# Substitutions in an antibody Fv against AlpA

## The starting design

The starting design is an antibody Fv that sits against a helix and neighbouring loops of AlpA, a putative DNA-binding transcriptional regulator from Alteromonadales. All structures and binding outcomes here are predicted by computation, and none is measured.

Target: MNHTEHHIPAIQLATQDLQIIRKPQALKMLGISKSNFHIKINEGLLPAGINLGANSVGYFKHELTAVIIAMATSKTQEEIKNLVKGLLEQRHNLLG

Starting Fv: VH: QITLKESGPTLVKPTQTLTLTCTFSGFSLDNPKIGVSWIRQPPGKALEWLASIFDGNFIYYNPSLKSRLTVTKDTSKNQVVLTMTNMDPVDTATYYCARANGLSLDYWGQGTLVTVSS VL: DIQMTQSPSSLSTSVGDRVTITCRASQDIRNGLAWYQQKPGKAPKLLIYDASKLQSGVASRFSGSGSGTDFTFTISSLQPEDVATYFCQQTRSYPSTFGQGTKLEIK

Computed backbone of the complex, before any changes:
Amino acid sequence: MNHTEHHIPAIQLATQDLQIIRKPQALKMLGISKSNFHIKINEGLLPAGINLGANSVGYFKHELTAVIIAMATSKTQEEIKNLVKGLLEQRHNLLG
Amino acid sequence: QITLKESGPTLVKPTQTLTLTCTFSGFSLDNPKIGVSWIRQPPGKALEWLASIFDGNFIYYNPSLKSRLTVTKDTSKNQVVLTMTNMDPVDTATYYCARANGLSLDYWGQGTLVTVSS
Amino acid sequence: DIQMTQSPSSLSTSVGDRVTITCRASQDIRNGLAWYQQKPGKAPKLLIYDASKLQSGVASRFSGSGSGTDFTFTISSLQPEDVATYFCQQTRSYPSTFGQGTKLEIK
């Protein structure tokens, strides 16, 4: 019996090298419009931002990179949604 | 013109840590699809992917070697450094760094043979 | 991990002959396959990516085809400088994995 696994590849990140970027840089990195960016987040195709306080939102650069690489290696939308879910779940491993 | 070159020791004793440096030119790690990968090839055997590092310090490691590998980068020097702990004679191989475009490896360094023996 | 199996393991043919090498993936990798040439003592050289796309600067006698699990690499007319070992690589999933190689010789 075959198991369908939704495992995310092993991702390792050095804590001193976490990079948080703001929306303008995220849009430039992805090459998409602001409206398309928010649509993709709502569809689970991009990771939701993180609260930086004072109504400020940032994005982990490594998470956006992971999605770009997935698109570059011909992953399906469902595979990308699973990747994004895994990235959001892995945020617990970043807590001290 | 894109080039990569590996540097580091060619002889390592068992249990020691190997440190290799990849120095590259003609590109930067600021395009998210472009990375640097480390690959090794034991004499007469298949290539084995070890690790890749991309923009934002997004790093993948080969799971079978993950506990032994560390990859870091210094973008001011156009360098990527591989560290591999607890070397063993079975780790004797030619070590390459290569530019990754996604997972394809479009430019390679010349490689450096690392021999692990007492 | 996705296993890549090449066939044949070695091949001896004549200049001008058509050469065919196959690569089989243990799982569907769609078009995520690259082909490399490696001459003795040298680093691999990328020839084909995405199963069928010719890398810039590579001679047109080299080609690739296939999708899913079965892939074919072809040299339309073997030249003396094509003596090398050829490797496939699956480029869809981590960890990326390589075939064991096919050693090509001239009779």
């Amino acid at each position: 019996m075959n198991h369908t696994e939704h495992h995310i590849p092993a991702i390792q990140l050095a804590t001193q090298d976490l990079q948080i970027i703001r929306k303008p840089q995220a849009l430039k990195m992805l090459g998409i419009s602001k409206s398309n960016f928010h649509i993709k987040i709502n569809e689970g195709l991009l990771p939701a931002g993180i609260n930086l306080g004072a109504n400020s939102v940032g994005y982990f650069k490594h998470e956006l990179t992971a999605v770009i690489i997935a698109m570059a290696t011909s992953k399906t939308q469902e595979e990308i949604k699973n990747l994004v879910k895994g990235l959001l779940e892995q945020r617990h491993n970043l807590l001290g | 013109q894109i080039t990569l070159k590996e540097s580091g020791p060619t002889l390592v004793k068992p249990t020691q840590t190997l440190t290799l440096t990849c120095t590259f030119s003609g590109f930067s790690l600021d395009n998210p699809k472009i990375g640097v990968s480390w690959i090794r090839q034991p004499p007469g055997k298949a290539l084995e992917w070890l690790a890749s590092i991309f923009d934002g310090n997004f790093i993948y490691y080969n799971p079978s070697l993950k506990s032994r590998l560390t990859v870091t980068k210094d973008t001011s020097k156009n360098q990527v450094v591989l560290t591999m702990t607890n070397m063993d004679p079975v780790d004797t191989a030619t070590y390459y760094c290569a530019r990754a475009n996604g997972l394809s490896l479009d430019y390679w360094g010349q490689g450096t043979l690392v021999t692990v023996s007492s | 991990d996705i296993q890549m199996t090449q066939s044949p393991s070695s091949l001896s043919t004549s200049v001008g002959d058509r050469v065919t090498i196959t690569c089989r993936a243990s799982q569907d990798i769609r078009n995520g396959l690259a082909w490399y040439q490696q001459k003795p003592g040298k680093a691999p050289k990328l020839l084909i990516y995405d199963a069928s796309k010719l890398q810039s600067g590579v001679a047109s006698r080299f080609s690739g085809s296939g999708s899913g699990t079965d892939f074919t690499f072809t040299i339309s007319s073997l030249q003396p400088e094509d003596v090398a070992t050829y490797f496939c690589q699956q480029t869809r999933s981590y960890p990326s994995t390589f075939g064991q190689g096919t050693k090509l010789e001239i009779k």

Numbering runs sequentially along each chain; binder residues are marked VH or VL, and unprefixed contact partners belong to AlpA.

VH P32, K33, F54, F58 and L103 line the target helix spanning K61 to T73, and VH D55 forms a salt bridge with K61. VH I59 pairs backbone to backbone with Q12 in the target's N-terminal loop. VL R30, R92 and S93 make hydrogen bonds to the loop beyond the helix, at S74 and K75. Each step is compared with the parent, the best design so far.

## Step 1: VL R92N

In CDR-L3, VL R92 hydrogen-bonds with S74 and K75 and forms a salt bridge with E79, although it lies near the positive charge of K75. With asparagine, predicted affinity is compromised, and the parent stays. The variant cannot be placed reliably. A short, neutral side chain probably loses more by giving up E79 than it gains by easing repulsion.

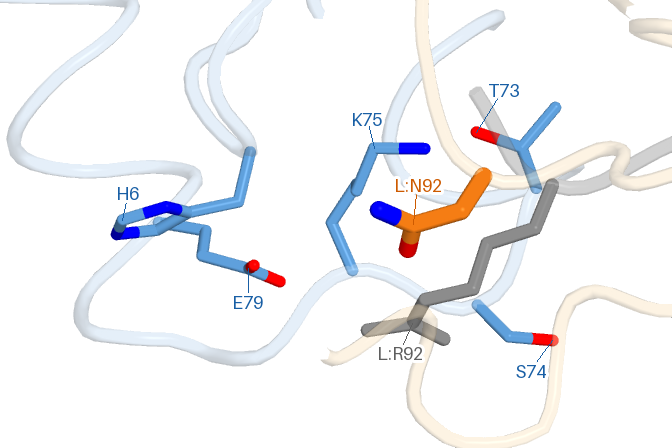
VL R92N near S74, K75 and E79, with the old side chain gray, the new one orange and target residues blue. Throughout, dashed lines are the polar contacts of just the one model drawn; the description keeps to bonds found in a majority of the models.

## Step 2: VH P32F

VH P32, in CDR-H1, rests against M29 and I68. Taken alone, the P32F variant is predicted to bind less tightly than the parent and is set aside. Its position on the target is uncertain. Phenylalanine may be too bulky for this hydrophobic patch, or the loop may need proline's rigidity.

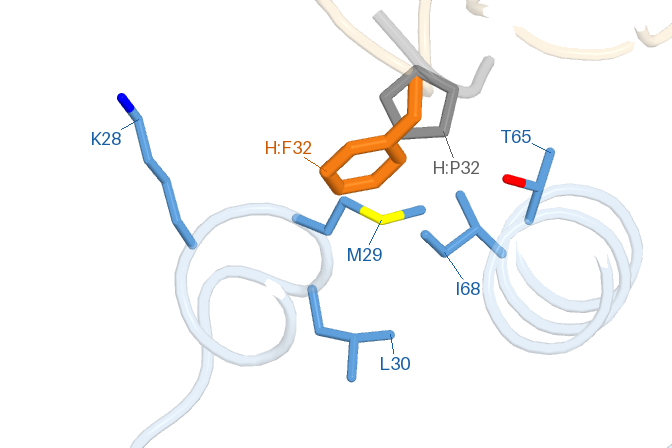
VH P32F beside M29, T65 and I68.

## Step 3: VH F54I/VL Y94L

Two aromatic residues become aliphatic: VH F54, which meets I69 from CDR-H2, and VL Y94, which meets P9 from CDR-L3. According to the prediction, the pair makes the binder worse at holding the target, and neither is kept. No dependable arrangement emerges. Losing a flat ring surface could matter at either position.

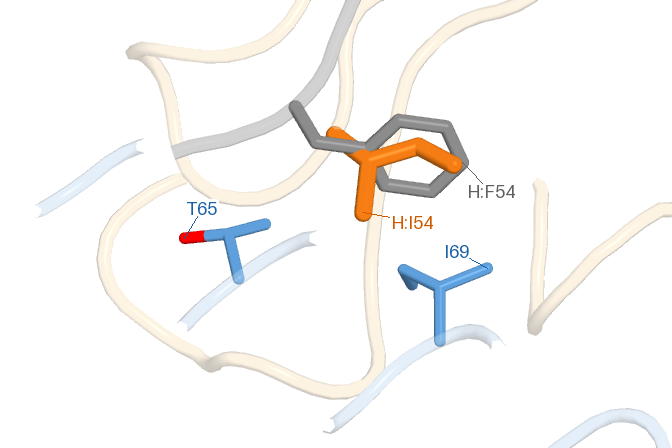
VH F54I near T65 and I69, overlaid on the parent's pose.

## Step 4: VH F54Y

This substitution adds a hydroxyl to the VH F54 ring that lies against I69. Predicted affinity is improved, and the variant becomes the parent.

Tyrosine keeps the I69 contact. Elsewhere, VL R92 settles against S74, while VH Y60 leaves I11 and VH K66 leaves A10. The hydroxyl has no evident partner, so the contacts do not readily explain the gain.

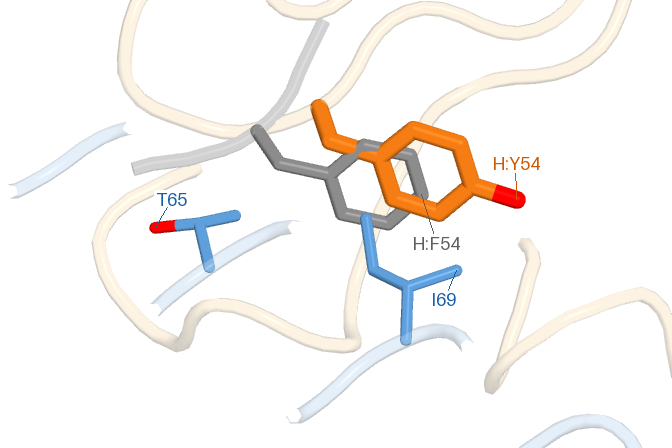
VH F54Y beside T65 and I69.

## Step 5: VL G32K

VL G32, in CDR-L1, only grazes S74. On its own, G32K is expected to bind less tightly than the parent, which is retained. The model gives no trustworthy contacts. A long, charged side chain may be hard to accommodate with the rest of the interface as it stands in this parent.

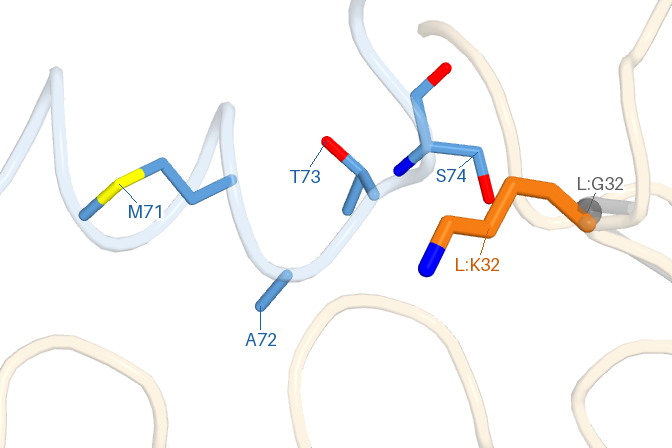
VL G32K near A72, T73 and S74, overlaid on the parent's pose.

## Step 6: VH P32Y/VH L103Y

Tyrosines replace VH P32, which here touches M29, T65 and I68, and VH L103, which touches T73 from CDR-H3. The prediction makes this binder far worse at holding the target, and both are dropped. The complex has no settled geometry. Crowding against the helix would fit the VH P32F result, but the two substitutions' effects cannot be separated.

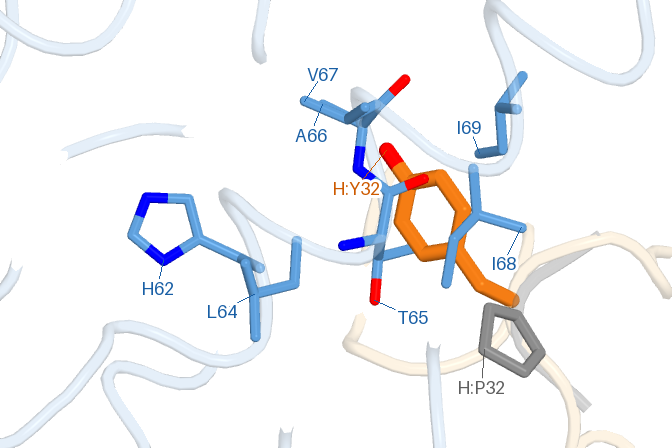
VH P32Y near T65, I68 and I69, overlaid on the parent's pose.

## Step 7: VL R92P

VL R92 still engages S74, K75 and E79. With proline, computed affinity is compromised, so arginine remains. No reliable placement is found. Proline lacks both a charge and a backbone amide hydrogen; together with the asparagine result, this suggests that arginine's reach and charge matter.

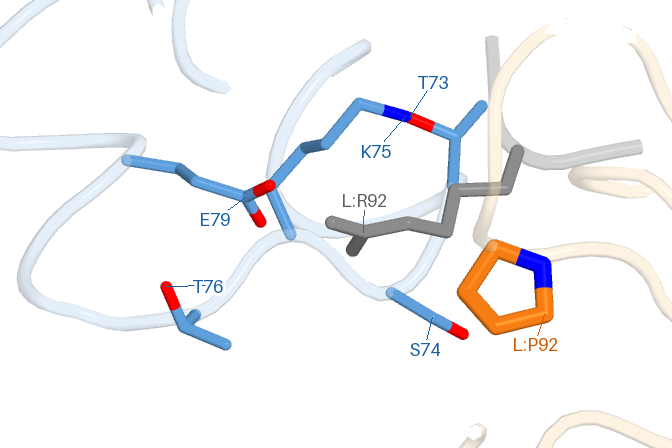
VL R92P beside S74, K75 and E79.

## Step 8: VH K33N/VL Q27N

VH K33 lies against A72, whereas VL Q27, in CDR-L1, merely brushes H7. The double asparagine variant is predicted to bind far less tightly than the parent and is discarded. Its contacts are unresolved. Shortening the lysine seems the likelier cause, given its closer contact, but neither substitution is tested alone.

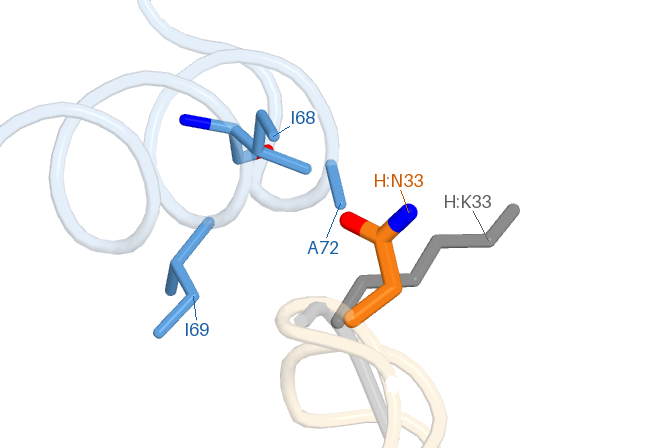
VH K33N near I68, I69 and A72, overlaid on the parent's pose.

## Step 9: VH F58L

VH F58, in CDR-H2, sits between I11 of the target's N-terminal loop and A66 and I69 of the helix. According to the prediction, leucine makes the binder far better at holding the target, and it is carried forward.

VH L58 nestles against H62, T65 and A66. Its neighbours gain hydrogen bonds to the target backbone: VH N57 with A14 and D17, and VH I59 with Q12. Packing is lost between VH L103 and T73, VL R30 and T76, and VL R92 and S74. A smaller side chain that is still hydrophobic plausibly lets CDR-H2 seat more closely.

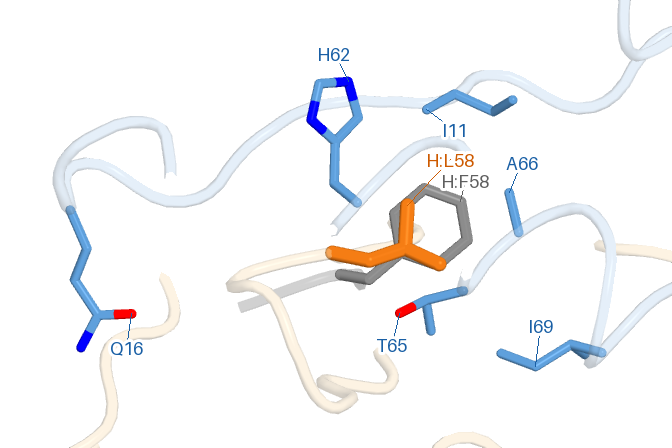
VH F58L among I11, H62, T65, A66 and I69.

## Step 10: VH D55N

VH D55 makes a salt bridge with K61 and a backbone hydrogen bond to T65. With neutral asparagine, predicted affinity is essentially unaltered, and the parent stays. The T65 bond survives, while the salt bridge disappears, as do the contacts of VH N57 with A14 and VH K66 with Q12. The charge pair apparently contributes little, perhaps because water competes for it.

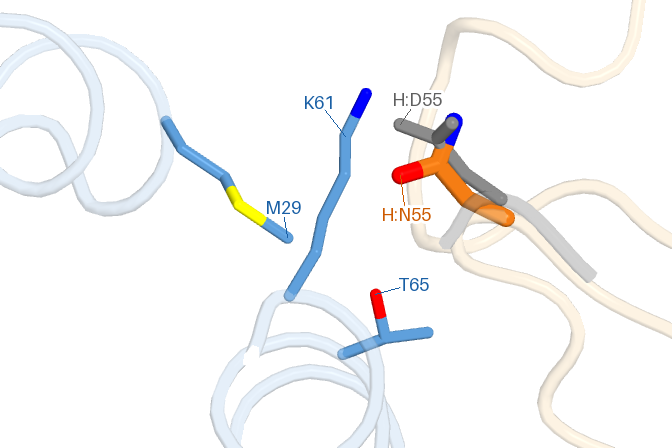
VH D55N beside M29, K61 and T65.

## Step 11: VL G32K/VL Y94W

In this parent, VL G32 has no stable contact, and VL Y94 only skims I69. Taken together, the substitutions are predicted to give tighter binding, and both enter the new parent.

VL K32 hydrogen-bonds to the backbone of A72 and lies along T73 and S74; lysine suits the exposed carbonyls at a helix end. VL W94 remains marginal to I69. VH L58 gains I11 as VH Y60 loses it, and VH N57 gives up its bond with A14. Since G32K alone fares worse in step 5, its value probably depends on VL W94, VH L58 or both. Neither new substitution can take sole credit.

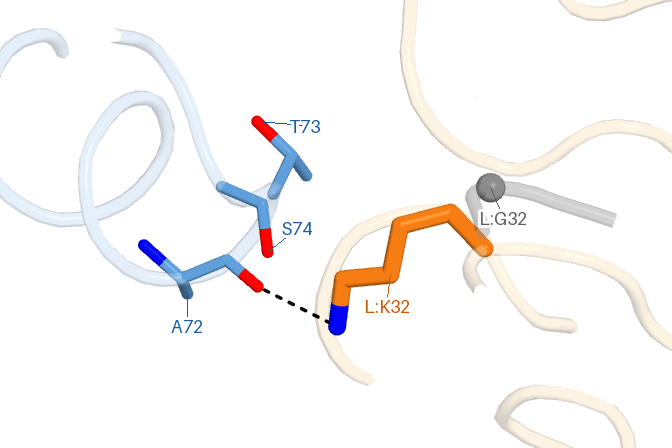
VL G32K beside A72, T73 and S74.

## Step 12: VH L58Q

VH L58 now contacts I11, H62, T65 and A66. In the prediction, glutamine leaves the binder far worse at holding the target, so leucine stays. The variant finds no convincing docking position. Glutamine is similar in size, which points to the cost of burying a polar amide in a largely nonpolar site.

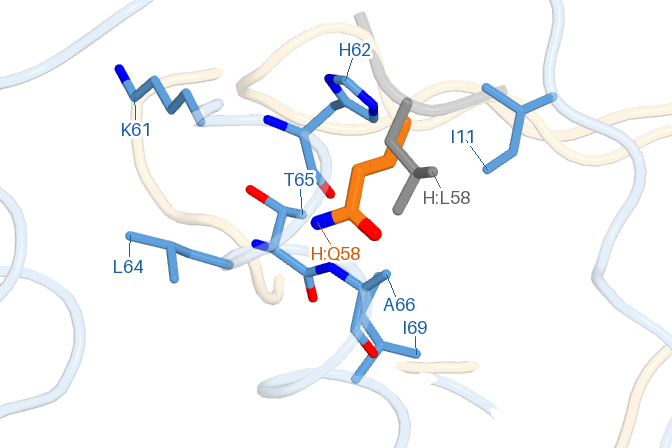
VH L58Q near I11, H62, T65 and A66, overlaid on the parent's pose.

## Step 13: VH I59L

VH I59 leans on Q12. With its isomer leucine, modelled affinity is about the same, and the parent is kept. VH L59 makes only glancing contact with Q12 and L13, suggesting that the exact branching matters little here.

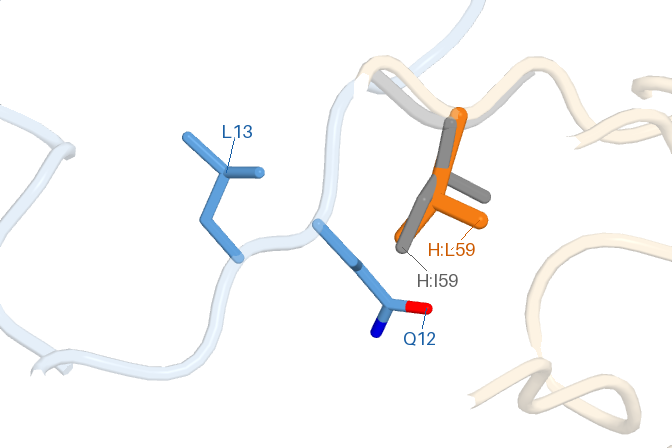
VH I59L beside Q12 and L13.

## Step 14: VH G102V

VH G102, in CDR-H3, has no lasting contact with the target. Taken alone, the G102V variant is expected to bind more tightly than the parent and replaces it.

Valine covers A72, which VH K33 relinquishes. VL R30 loses its hydrogen bond to S74, and VL K32 its packing there. A compact hydrophobic group probably fills space that glycine leaves open over the alanine's methyl group.

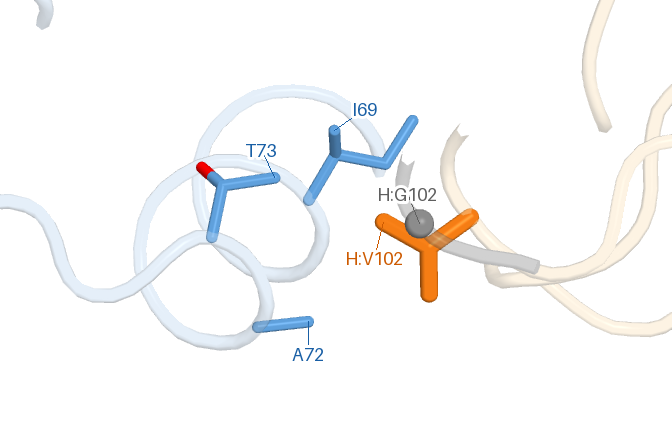
VH G102V beside I69, A72 and T73.

## Step 15: VH D55Q

VH D55 lies against K61, pairs with its charge and keeps the backbone bond to T65. According to the prediction, glutamine makes the binder no appreciably better or worse at holding the target, and aspartate stays. VH Q55 preserves everything but the salt bridge, again implying that the charge is dispensable.

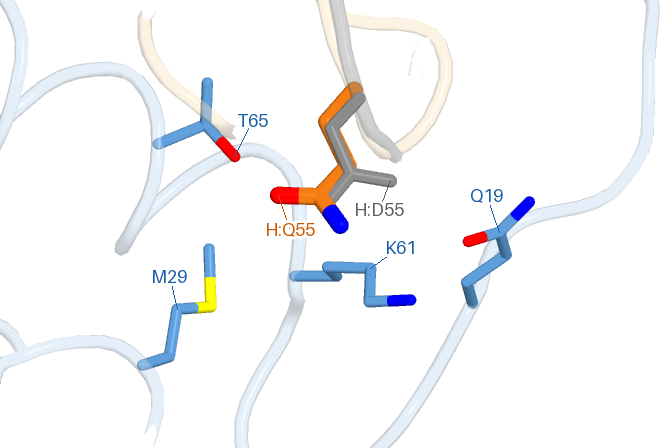
VH D55Q near Q19, M29, K61 and T65.

## The final design

The best design comes from step 14 and carries VH F54Y/F58L/G102V and VL G32K/Y94W. It is predicted to bind far better than the start, with a confidently modelled interface.

Final Fv: VH: QITLKESGPTLVKPTQTLTLTCTFSGFSLDNPKIGVSWIRQPPGKALEWLASIYDGNLIYYNPSLKSRLTVTKDTSKNQVVLTMTNMDPVDTATYYCARANVLSLDYWGQGTLVTVSS VL: DIQMTQSPSSLSTSVGDRVTITCRASQDIRNKLAWYQQKPGKAPKLLIYDASKLQSGVASRFSGSGSGTDFTFTISSLQPEDVATYFCQQTRSWPSTFGQGTKLEIK

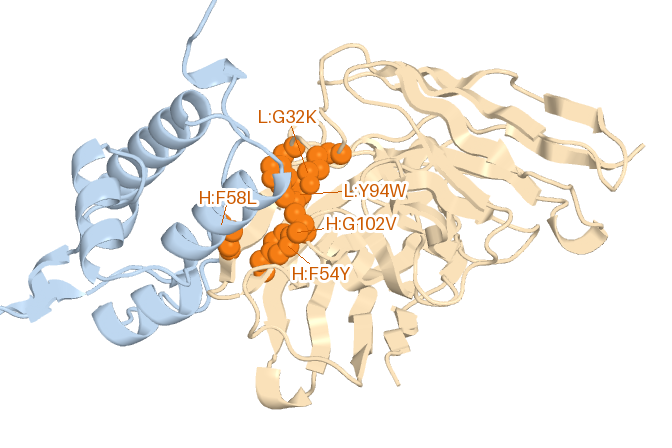
The final complex, with the target pale blue, the binder pale orange and side chains that differ from the start as orange spheres.

## What AlpA wants from a binder

Along the target helix, the predictions favor closely fitted, largely nonpolar side chains: leucine at VH 58 against H62, T65 and A66, tyrosine at VH 54 on I69, valine at VH 102 on A72, and proline at VH 32 against M29 and I68.

At the helix end and beyond, they favor long, basic side chains. Arginine at VL 92 reaches the S74 backbone and E79. Lysine at VL 32 reaches the A72 backbone, though it is favored only in designs that also carry VL W94 and VH L58. VH 55 tolerates neutral amides, and VH 59 accepts leucine.

The predictions argue against glutamine or phenylalanine at VH 58, an aromatic ring at VH 32, and asparagine or proline at VL 92. Shortening VH K33, enlarging VH L103 and removing the rings at VH 54 and VL 94 also look risky, although that evidence comes only from paired substitutions.